# Substitutions in a minibinder against a Tsukamurella SIMPL domain-containing protein

The target is a SIMPL domain-containing protein from Tsukamurella.

Target sequence: MSEVEFIVRGSHRVHLPAERGTVALTISREGPEPDAVFSVVAAGAESLSQDIKKLHRPASGPVTWWSSERLLTGSRRPWNDKGKQLPLVYWARVSFRVKFSDFDELNRFAARVAQRDDAELDGTSWTLTDKRRTSVEAEVRSAAVRDARKRAQVYADALDLGRVRPVAVADPGMLGSSSQRSVGTESRLADMSLGAPPAAAAQIDQTPREITVQHDVEARFVATQILTPDRADG

Starting binder sequence: SLERYNELVAEFAEKAKEGDVEGATEAFKEVVKEYFKLQQQGDAKDLSFEDLIALFKELQALKEKAEEESASENQ

The predicted pose of the binder on its target:
């Protein structure tokens, strides 16, 4: 009695509202006088830090977490195609990341930052809480496994075979070819190329986005023919 | 150089202690210029950035005191 083997991909996807929005922004200045550049950025970063601290309530929000990087400084000599040596340009900058649980407050904060002449909004990212992401990922993975079994059973039914039995479950690309002699001819290696880079860097989305959680699994099932007496009436 | 930077910081501290707002302002400018020079040369790793911020805040406080004294004299 021979078994028929089914190698299938299961998938599941959910869409959830964002629970956190993290605003990235930079306080910066360039200019001919290093003390002026430093002073503007130092004062601006301190002012912004005080504003964020008023909003920071880890448990209740509206800001649940924030950070700033150390103030960075430098200089450069601009190029001039006329051959003259230009004066040095000094620069200073501080980057901030501010995570909000309250999106109305996020938008008001972003509007205030946009009014500053020393600041630039770098973008907003939308996420779930860590606890929610962990539980949702477990749920989605479990559903992906059930989808794989259902798909394999559809194939087995179409072949008039019995109930499928699981043999292996793996993350994508880890199940391998069933051939013992050759694995290097699998076209899926070419399909493992990364998709196109995300275009998020070109446009910064200030509106909360739904979070998609999707997982795939690869699974192997077997089925054998159910040998029951057939009725000869047609 | 680091020696030059430390000398400038010491000059700032002396001017600030004397209440010399103009002198402290000029000394601070030189401190920042030397800091940027060391940063460009890659020699600023050992410098305390927090100390530089503290000098900036000290200068601001000194300027505020001078402004308050000038305002009260104009009564």
């Amino acid at each position: 009695m021979s078994e028929v083997e089914f190698i299938v991909r299961g998938s599941h996807r959910v869409h959830l509202p964002a629970e956190r929005g993290t605003v990235a922004l930079t306080i910066s200045r360039e200019g001919p006088e290093p003390d002026a550049v430093f002073s503007v950025v130092a004062a601006g970063a301190e002012s912004l830090s005080q504003d964020i601290k008023k909003l920071h309530r880890p448990a209740s929000g509206p800001v649940t977490w924030w950070s700033s990087e150390r103030l960075l400084t430098g200089s450069r000599r601009p190029w001039n195609d006329k051959g003259k040596q230009l004066p040095l340009v000094y620069w200073a900058r501080v980057s901030f990341r501010v995570k909000f649980s309250d999106f109305d407050e996020l938008n008001r904060f972003a509007a205030r930052v946009a009014q500053r002449d020393d600041a630039e909004l770098d973008g907003t990212s939308w996420t779930l809480t860590d606890k929610r992401r962990t539980s949702v990922e477990a749920e989605v993975r479990s559903a992906a496994v059930r989808d794989a079994r259902k798909r394999a059973q559809v194939y087995a039914d179409a072949l008039d075979l019995g109930r499928v039995r699981p043999v292996a479950v793996a993350d994508p690309g880890m199940l391998g070819s069933s051939s013992q002699r050759s694995v290097g001819t699998e076209s899926r290696l070419a399909d493992m190329s990364l998709g196109a880079p995300p275009a998020a860097a070109a446009q910064i989305d200030q509106t909360p986005r739904e979070i998609t959680v999707q997982h795939d699994v690869e699974a192997r099932f077997v089925a054998t023919q159910i040998l029951t007496p057939d009725r000869a009436d047609g | 150089s680091l020696e030059r930077y430390n000398e400038l910081v010491a000059e700032f501290a002396e001017k600030a202690k004397e209440g010399d707002v103009e002198g402290a302002t000029e000394a601070f400018k030189e401190v920042v210029k030397e800091y940027f020079k060391l940063q460009q040369q890659g020699d600023a790793k050992d410098l305390s950035f927090e100390d530089l911020i503290a000098l900036f805040k000290e200068l601001q406080a000194l300027k505020e005191k001078a402004e308050e004294e000038s305002a009260s004299e104009n009564q």

Structures and outcomes are computed rather than measured, with each substitution judged by how a model rates the predicted interface.

Step 1. Lys29→His/Glu50→Gln/Leu52→Phe scores far below the starting design, our first baseline. In that design, binder Lys29 on helix 2 lies against target Asp35, while on helix 3 Glu50 grazes target Arg70 and Leu52 rests on target Phe38. The variant cannot be placed reliably, so its contacts are unknown and no single substitution can be blamed.

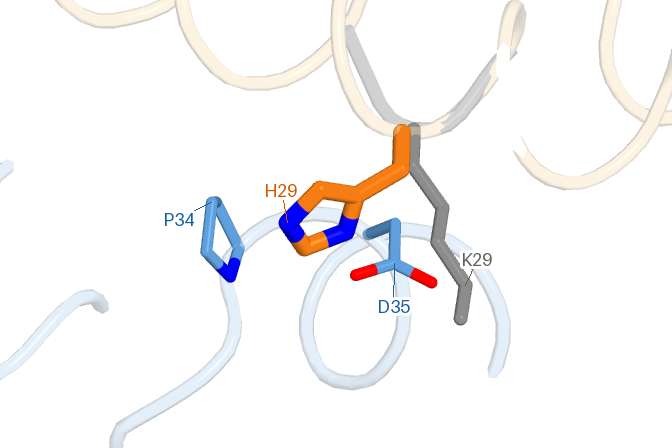
Lys29→His near target Pro34 and Asp35, overlaid on the earlier pose, with the old side chain gray, the new one orange and target residues blue. Only one of the repeated predictions is pictured each time, with dashes for its possible hydrogen bonds; a bond that most other predictions lack is treated as absent in the text.

Step 2. Ile53→Phe/Leu55→Ile/Lys57→Arg, all on helix 3, is predicted to bind better and becomes the baseline. Where Ile53 touched target Phe38, the larger Phe53 lies over Ala42 and Glu46 of the target helix. Arg57 keeps the lysine's salt bridge to Glu46 and also packs against it, while position 55 stays out of the interface. Fuller coverage of this helix may explain the gain, though the substitutions are not tested separately.

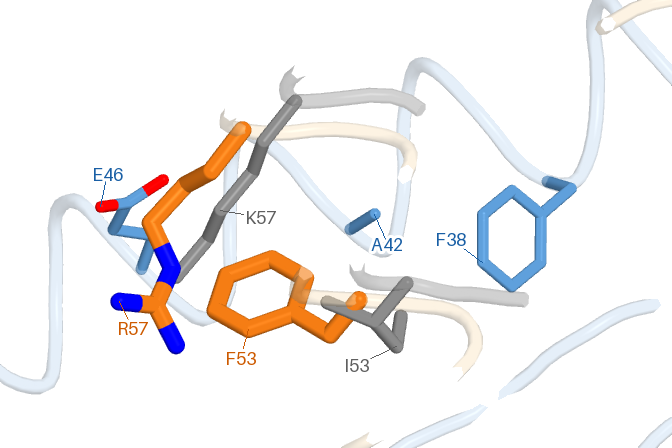
Ile53→Phe and Lys57→Arg with target Phe38, Ala42 and Glu46.

Step 3. Phe28→Tyr/Phe36→Tyr/Phe53→Asp is predicted to be severely damaging. In the baseline, binder Phe28 meets target Phe38, binder Phe36 sits among target Pro34, Thr73 and Tyr90, and binder Phe53 covers target Ala42 and Glu46. The variant has no dependable pose. Asp53 is a plausible culprit, since it trades a broad ring for a negative charge beside a glutamate, but Tyr36 could also contribute.

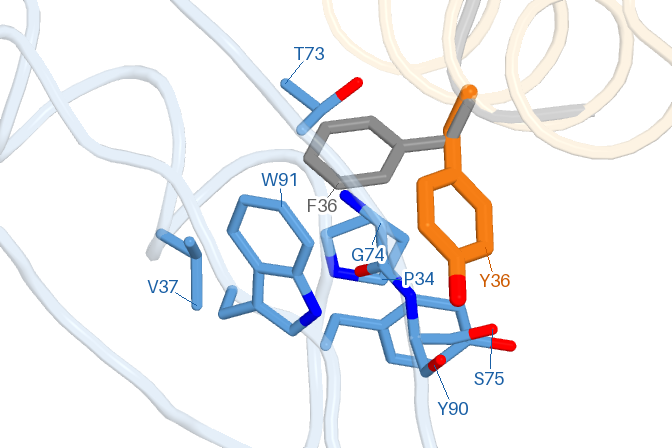
Phe36→Tyr overlaid on the earlier pose, with target residues including Pro34, Thr73 and Tyr90.

Step 4. Phe28→Tyr alone scores level with the baseline and is not kept. This helix 2 residue exchanges packing against target Phe38 for a hydrogen bond to target Ser39, apparently an even trade. The collapse in step 3 therefore seems to require at least one of the other substitutions.

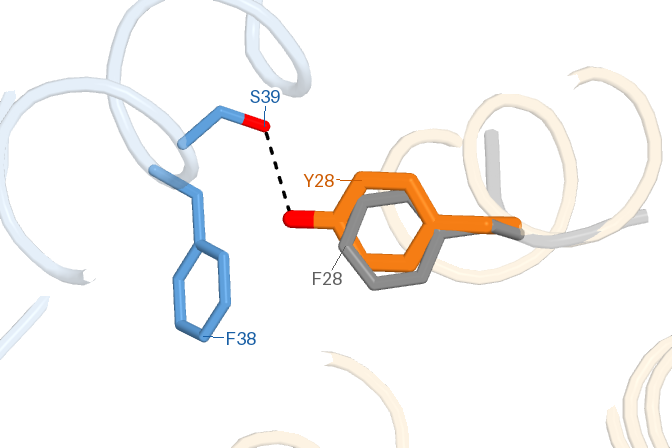
Phe28→Tyr with target Phe38 and Ser39.

Step 5. With Arg57→Ser, the design is predicted to bind worse. Serine is too short to reproduce the arginine's packing against target Glu46 and has no charge for a salt bridge. The variant's placement is uncertain, but the result suggests that a long, positive side chain matters here.

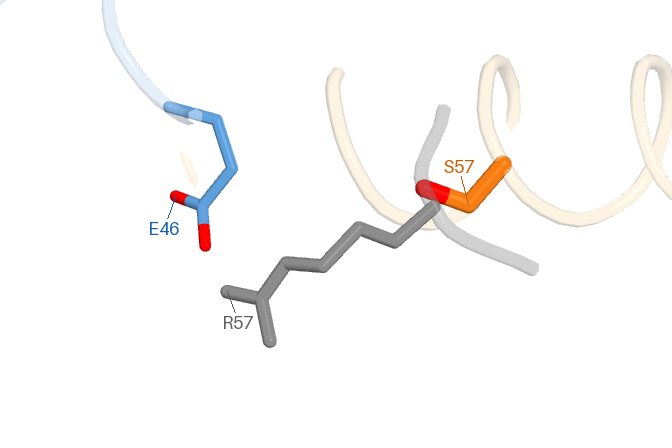
Arg57→Ser with target Glu46.

Step 6. Phe56→Tyr is predicted to be tolerated, without a gain, so phenylalanine stays. The ring on helix 3 still lies against target Phe38, Ser39 and Ala42 but loses Ala43, and binder Arg57 loses its packing against target Glu46. The added hydroxyl finds no hydrogen bond on the target.

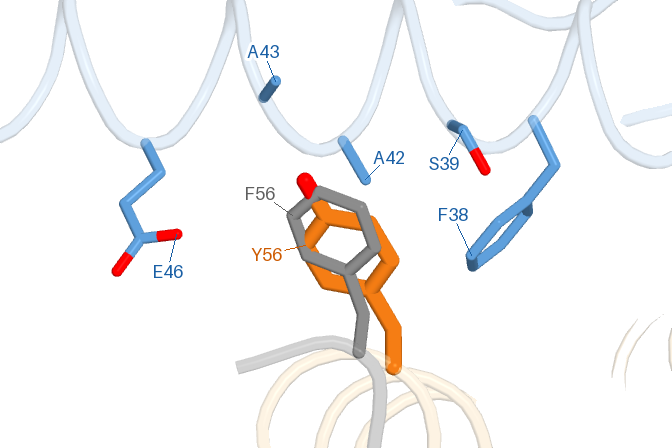
Phe56→Tyr with target Phe38, Ser39, Ala42, Ala43 and Glu46.

Step 7. Phe36→Arg/Lys45→Pro/Arg57→Ile scores far below the baseline. No reliable complex emerges, so any explanation rests on the old contacts. Arg36 brings a charge where a ring met target Pro34, Thr73 and Tyr90, and Ile57 cannot form the salt bridge to target Glu46. Binder Lys45 makes no lasting contact, although proline could reshape its loop.

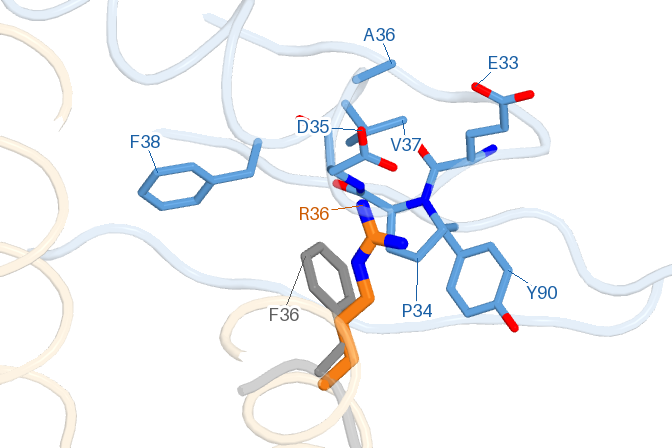
Phe36→Arg overlaid on the earlier pose, with target residues including Pro34, Phe38 and Tyr90.

Step 8. Phe28→Asn/Gln39→Arg/Phe49→Met is predicted to bind far worse. The original side chains touch target Phe38, Thr73 and the Arg70–Leu71 loop, respectively. Disturbing these separate patches together may be too much, but the model cannot settle on a pose and the causes remain entangled.

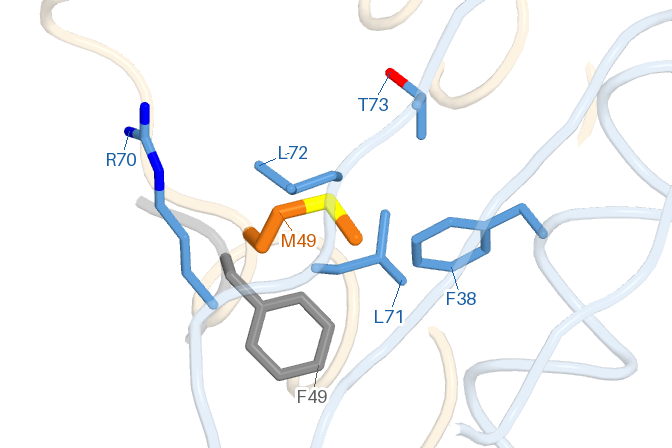
Phe49→Met overlaid on the earlier pose, with target residues including Arg70, Leu71 and Thr73.

Step 9. Val32→Phe is predicted to be severely damaging on its own. The valine, on helix 2, fits against target Pro34, Asp35 and Phe38, and with phenylalanine the binder no longer docks convincingly. There is probably too little room for a ring at this position.

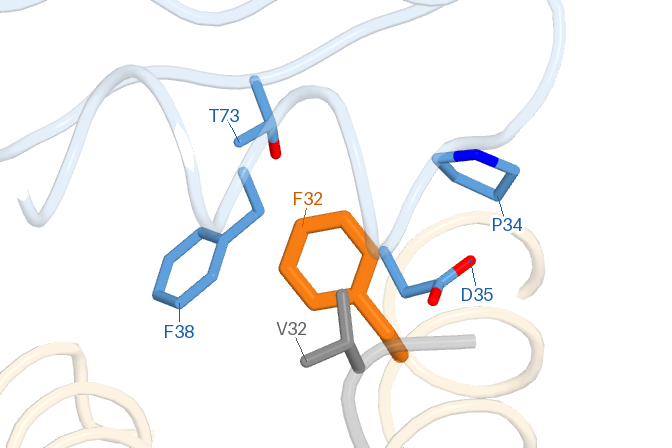
Val32→Phe with target Pro34, Asp35, Phe38 and Thr73.

Step 10. Phe28→Tyr/Lys37→Arg/Asp46→Tyr scores above the baseline, and all three are carried forward. Tyr28 again gives up target Phe38 for a hydrogen bond to target Ser39, an exchange that was neutral alone. Binder positions 37, on helix 2, and 46, in the following loop, have no stable target contact before or after. The contacts do not explain this gain.

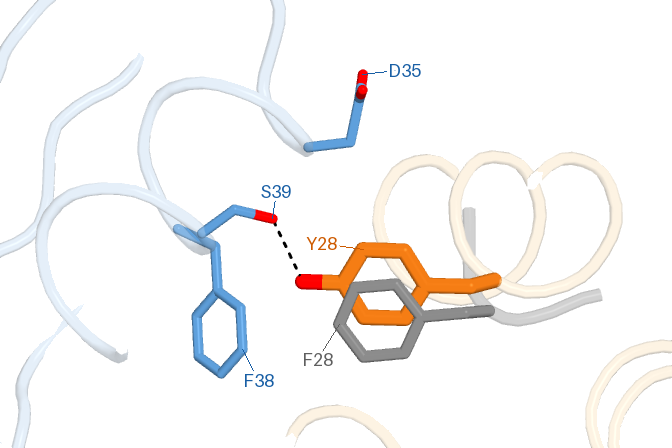
Phe28→Tyr with target Asp35, Phe38 and Ser39.

Step 11. Phe49→Ser is predicted to bind far better and gives the new baseline. The phenylalanine on helix 3 leaned on target Arg70, whereas serine packs against target Leu71 and hydrogen-bonds to its backbone. Neighboring binder Glu50 now touches Arg70 and also bonds to the Leu71 backbone. On helix 2, Phe36 gains target Phe38 and loses Gly74, while Val32 loses target Pro34. The small polar side chain seems to let the binder settle against the target loop, reaching backbone groups that the ring may have screened.

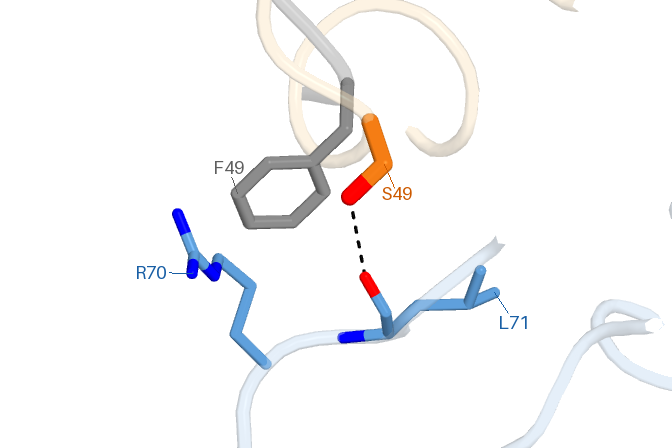
Phe49→Ser with target Arg70 and Leu71.

Step 12. Lys33→Glu/Ser49→Tyr/Phe53→Leu scores below the baseline. Binder Lys33 only brushed target Pro34 and Asp35, but its replacement puts a negative charge near the target's own Glu33 and Asp35. Tyr49 rests against target Arg70 and Leu71 without the backbone hydrogen bond, and binder Glu50 loses its hold on that loop. Leu53 leaves target Ala42, Glu46 and Leu71 for Phe38. The helix 2 contacts lost in step 11 return, suggesting that a ring at 49 restores the older seating, though any of the three substitutions could contribute to the loss.

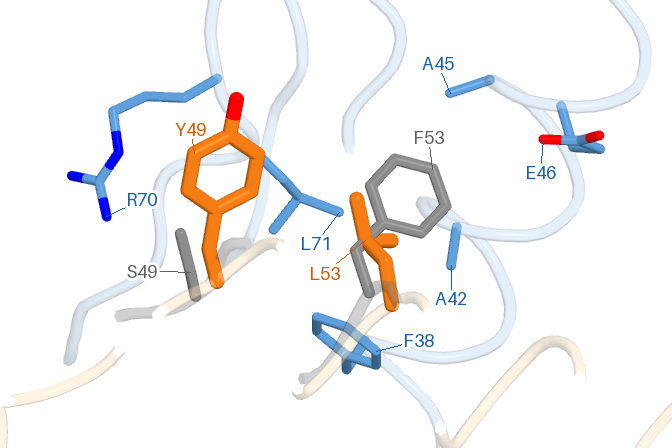
Phe53→Leu and Ser49→Tyr with target residues including Phe38, Ala42, Glu46, Arg70 and Leu71.

Step 13. Ser1→Gly leaves the prediction essentially unchanged and is not adopted. The binder's N-terminus makes no persistent target contact with either residue. Binder Phe53 picks up a contact with target Ala45, to no evident benefit.

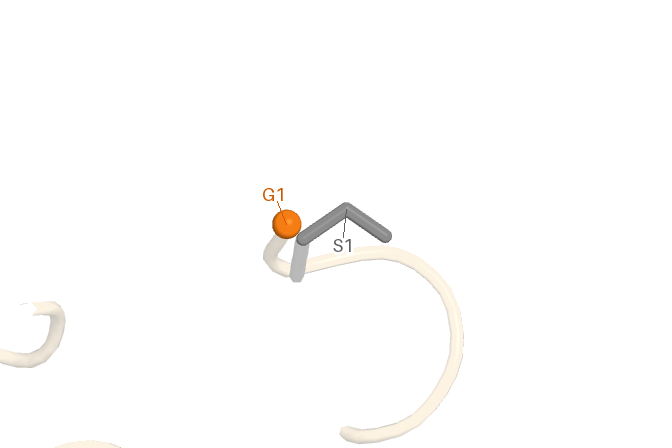
Ser1→Gly, with no target residue close enough to draw.

Step 14. Ala27→Val is predicted to be tolerated, and the baseline stands. Although next to Tyr28 on helix 2, this position engages the target with neither side chain, which probably explains the indifference.

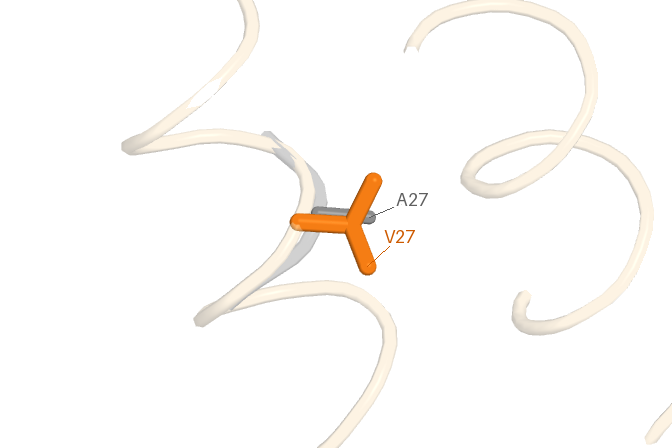
Ala27→Val, with no target residue in drawing range.

Step 15. Glu7→Arg/Lys45→Glu/Asn74→Pro scores about the same as the baseline and is set aside. These positions lie on helix 1, in the loop after helix 2 and at the end of helix 3. None holds a target contact before or after, which may be why even charge reversals and a proline pass unnoticed.

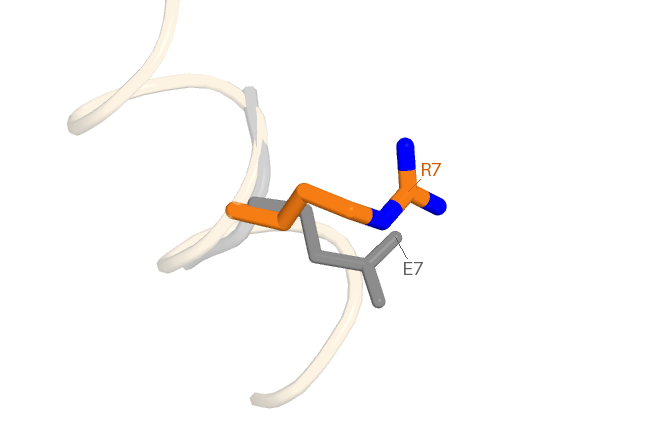
Glu7→Arg, with no target residue near enough to show.

Step 16. For Tyr28→Phe/Gln39→Met/Phe53→Ala, predicted binding is far worse. Phe28 returns from target Ser39 to Phe38, reversing a trade that was neutral in step 4. Met39 only skims target Thr73, where glutamine hydrogen-bonded to both side chain and backbone. Ala53 gives up the ring's packing against target Ala42, Glu46 and Leu71 and scarcely reaches Phe38. Binder Arg57 also loses target Glu46, and binder Phe36 loses target Phe38. Positions 39 and 53 are the likelier causes, but neither is isolated.

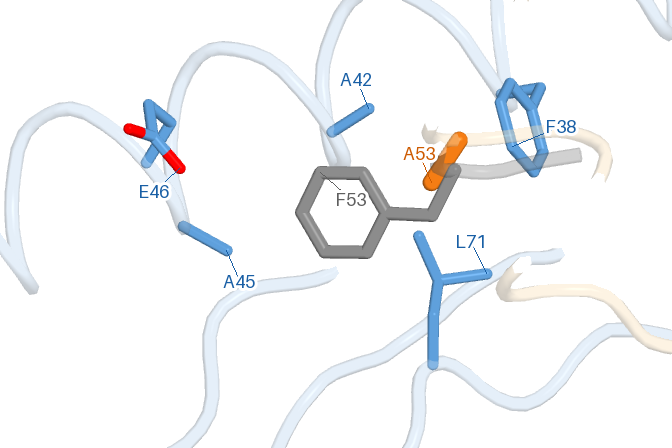
Phe53→Ala with target Phe38, Ala42, Ala45, Glu46 and Leu71.

The best design is the one from step 11, which scores far above the start and has a confidently predicted interface. It carries Phe28→Tyr/Lys37→Arg/Asp46→Tyr/Phe49→Ser/Ile53→Phe/Leu55→Ile/Lys57→Arg.

Final binder sequence: SLERYNELVAEFAEKAKEGDVEGATEAYKEVVKEYFRLQQQGDAKYLSSEDLFAIFRELQALKEKAEEESASENQ

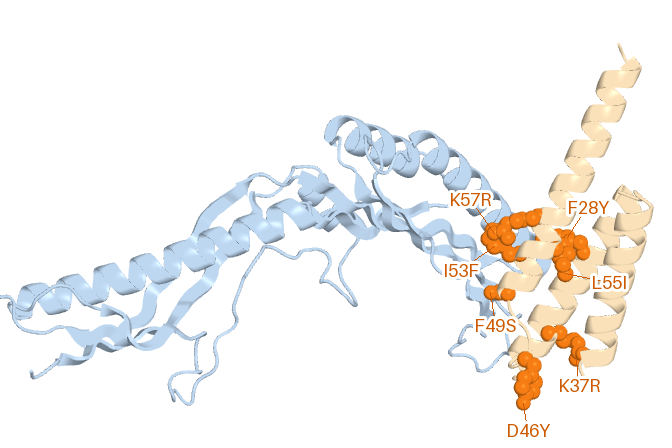
The final complex, with the target pale blue, the binder pale orange and side chains that differ from the start as orange spheres.

The predictions favor a binder that covers the target helix from Pro34 to Glu46 while hydrogen-bonding to the adjacent loop and strand. On binder helix 3, that means rings at 53 and 56 around target Ala42, Leu52 against target Phe38, and a long positive residue at 57 for target Glu46. The clearest single gain is a small polar residue, serine, at 49, which joins Glu50 in bonding to the backbone of target Leu71.

On helix 2, the favored arrangement has phenylalanine or tyrosine at 28, a compact valine at 32, phenylalanine at 36 and glutamine at 39 for target Thr73, with Lys29 and Gln40 touching target Asp35 and Leu88, respectively.

The predictions disfavor bulky rings at binder positions 32 and 49 and a short neutral residue at 57. With less certainty, since the evidence comes from combined substitutions, they also argue against replacing Phe36 or Gln39, shrinking Phe53, or putting acidic residues at 33 or 53 beside the target's own carboxylates.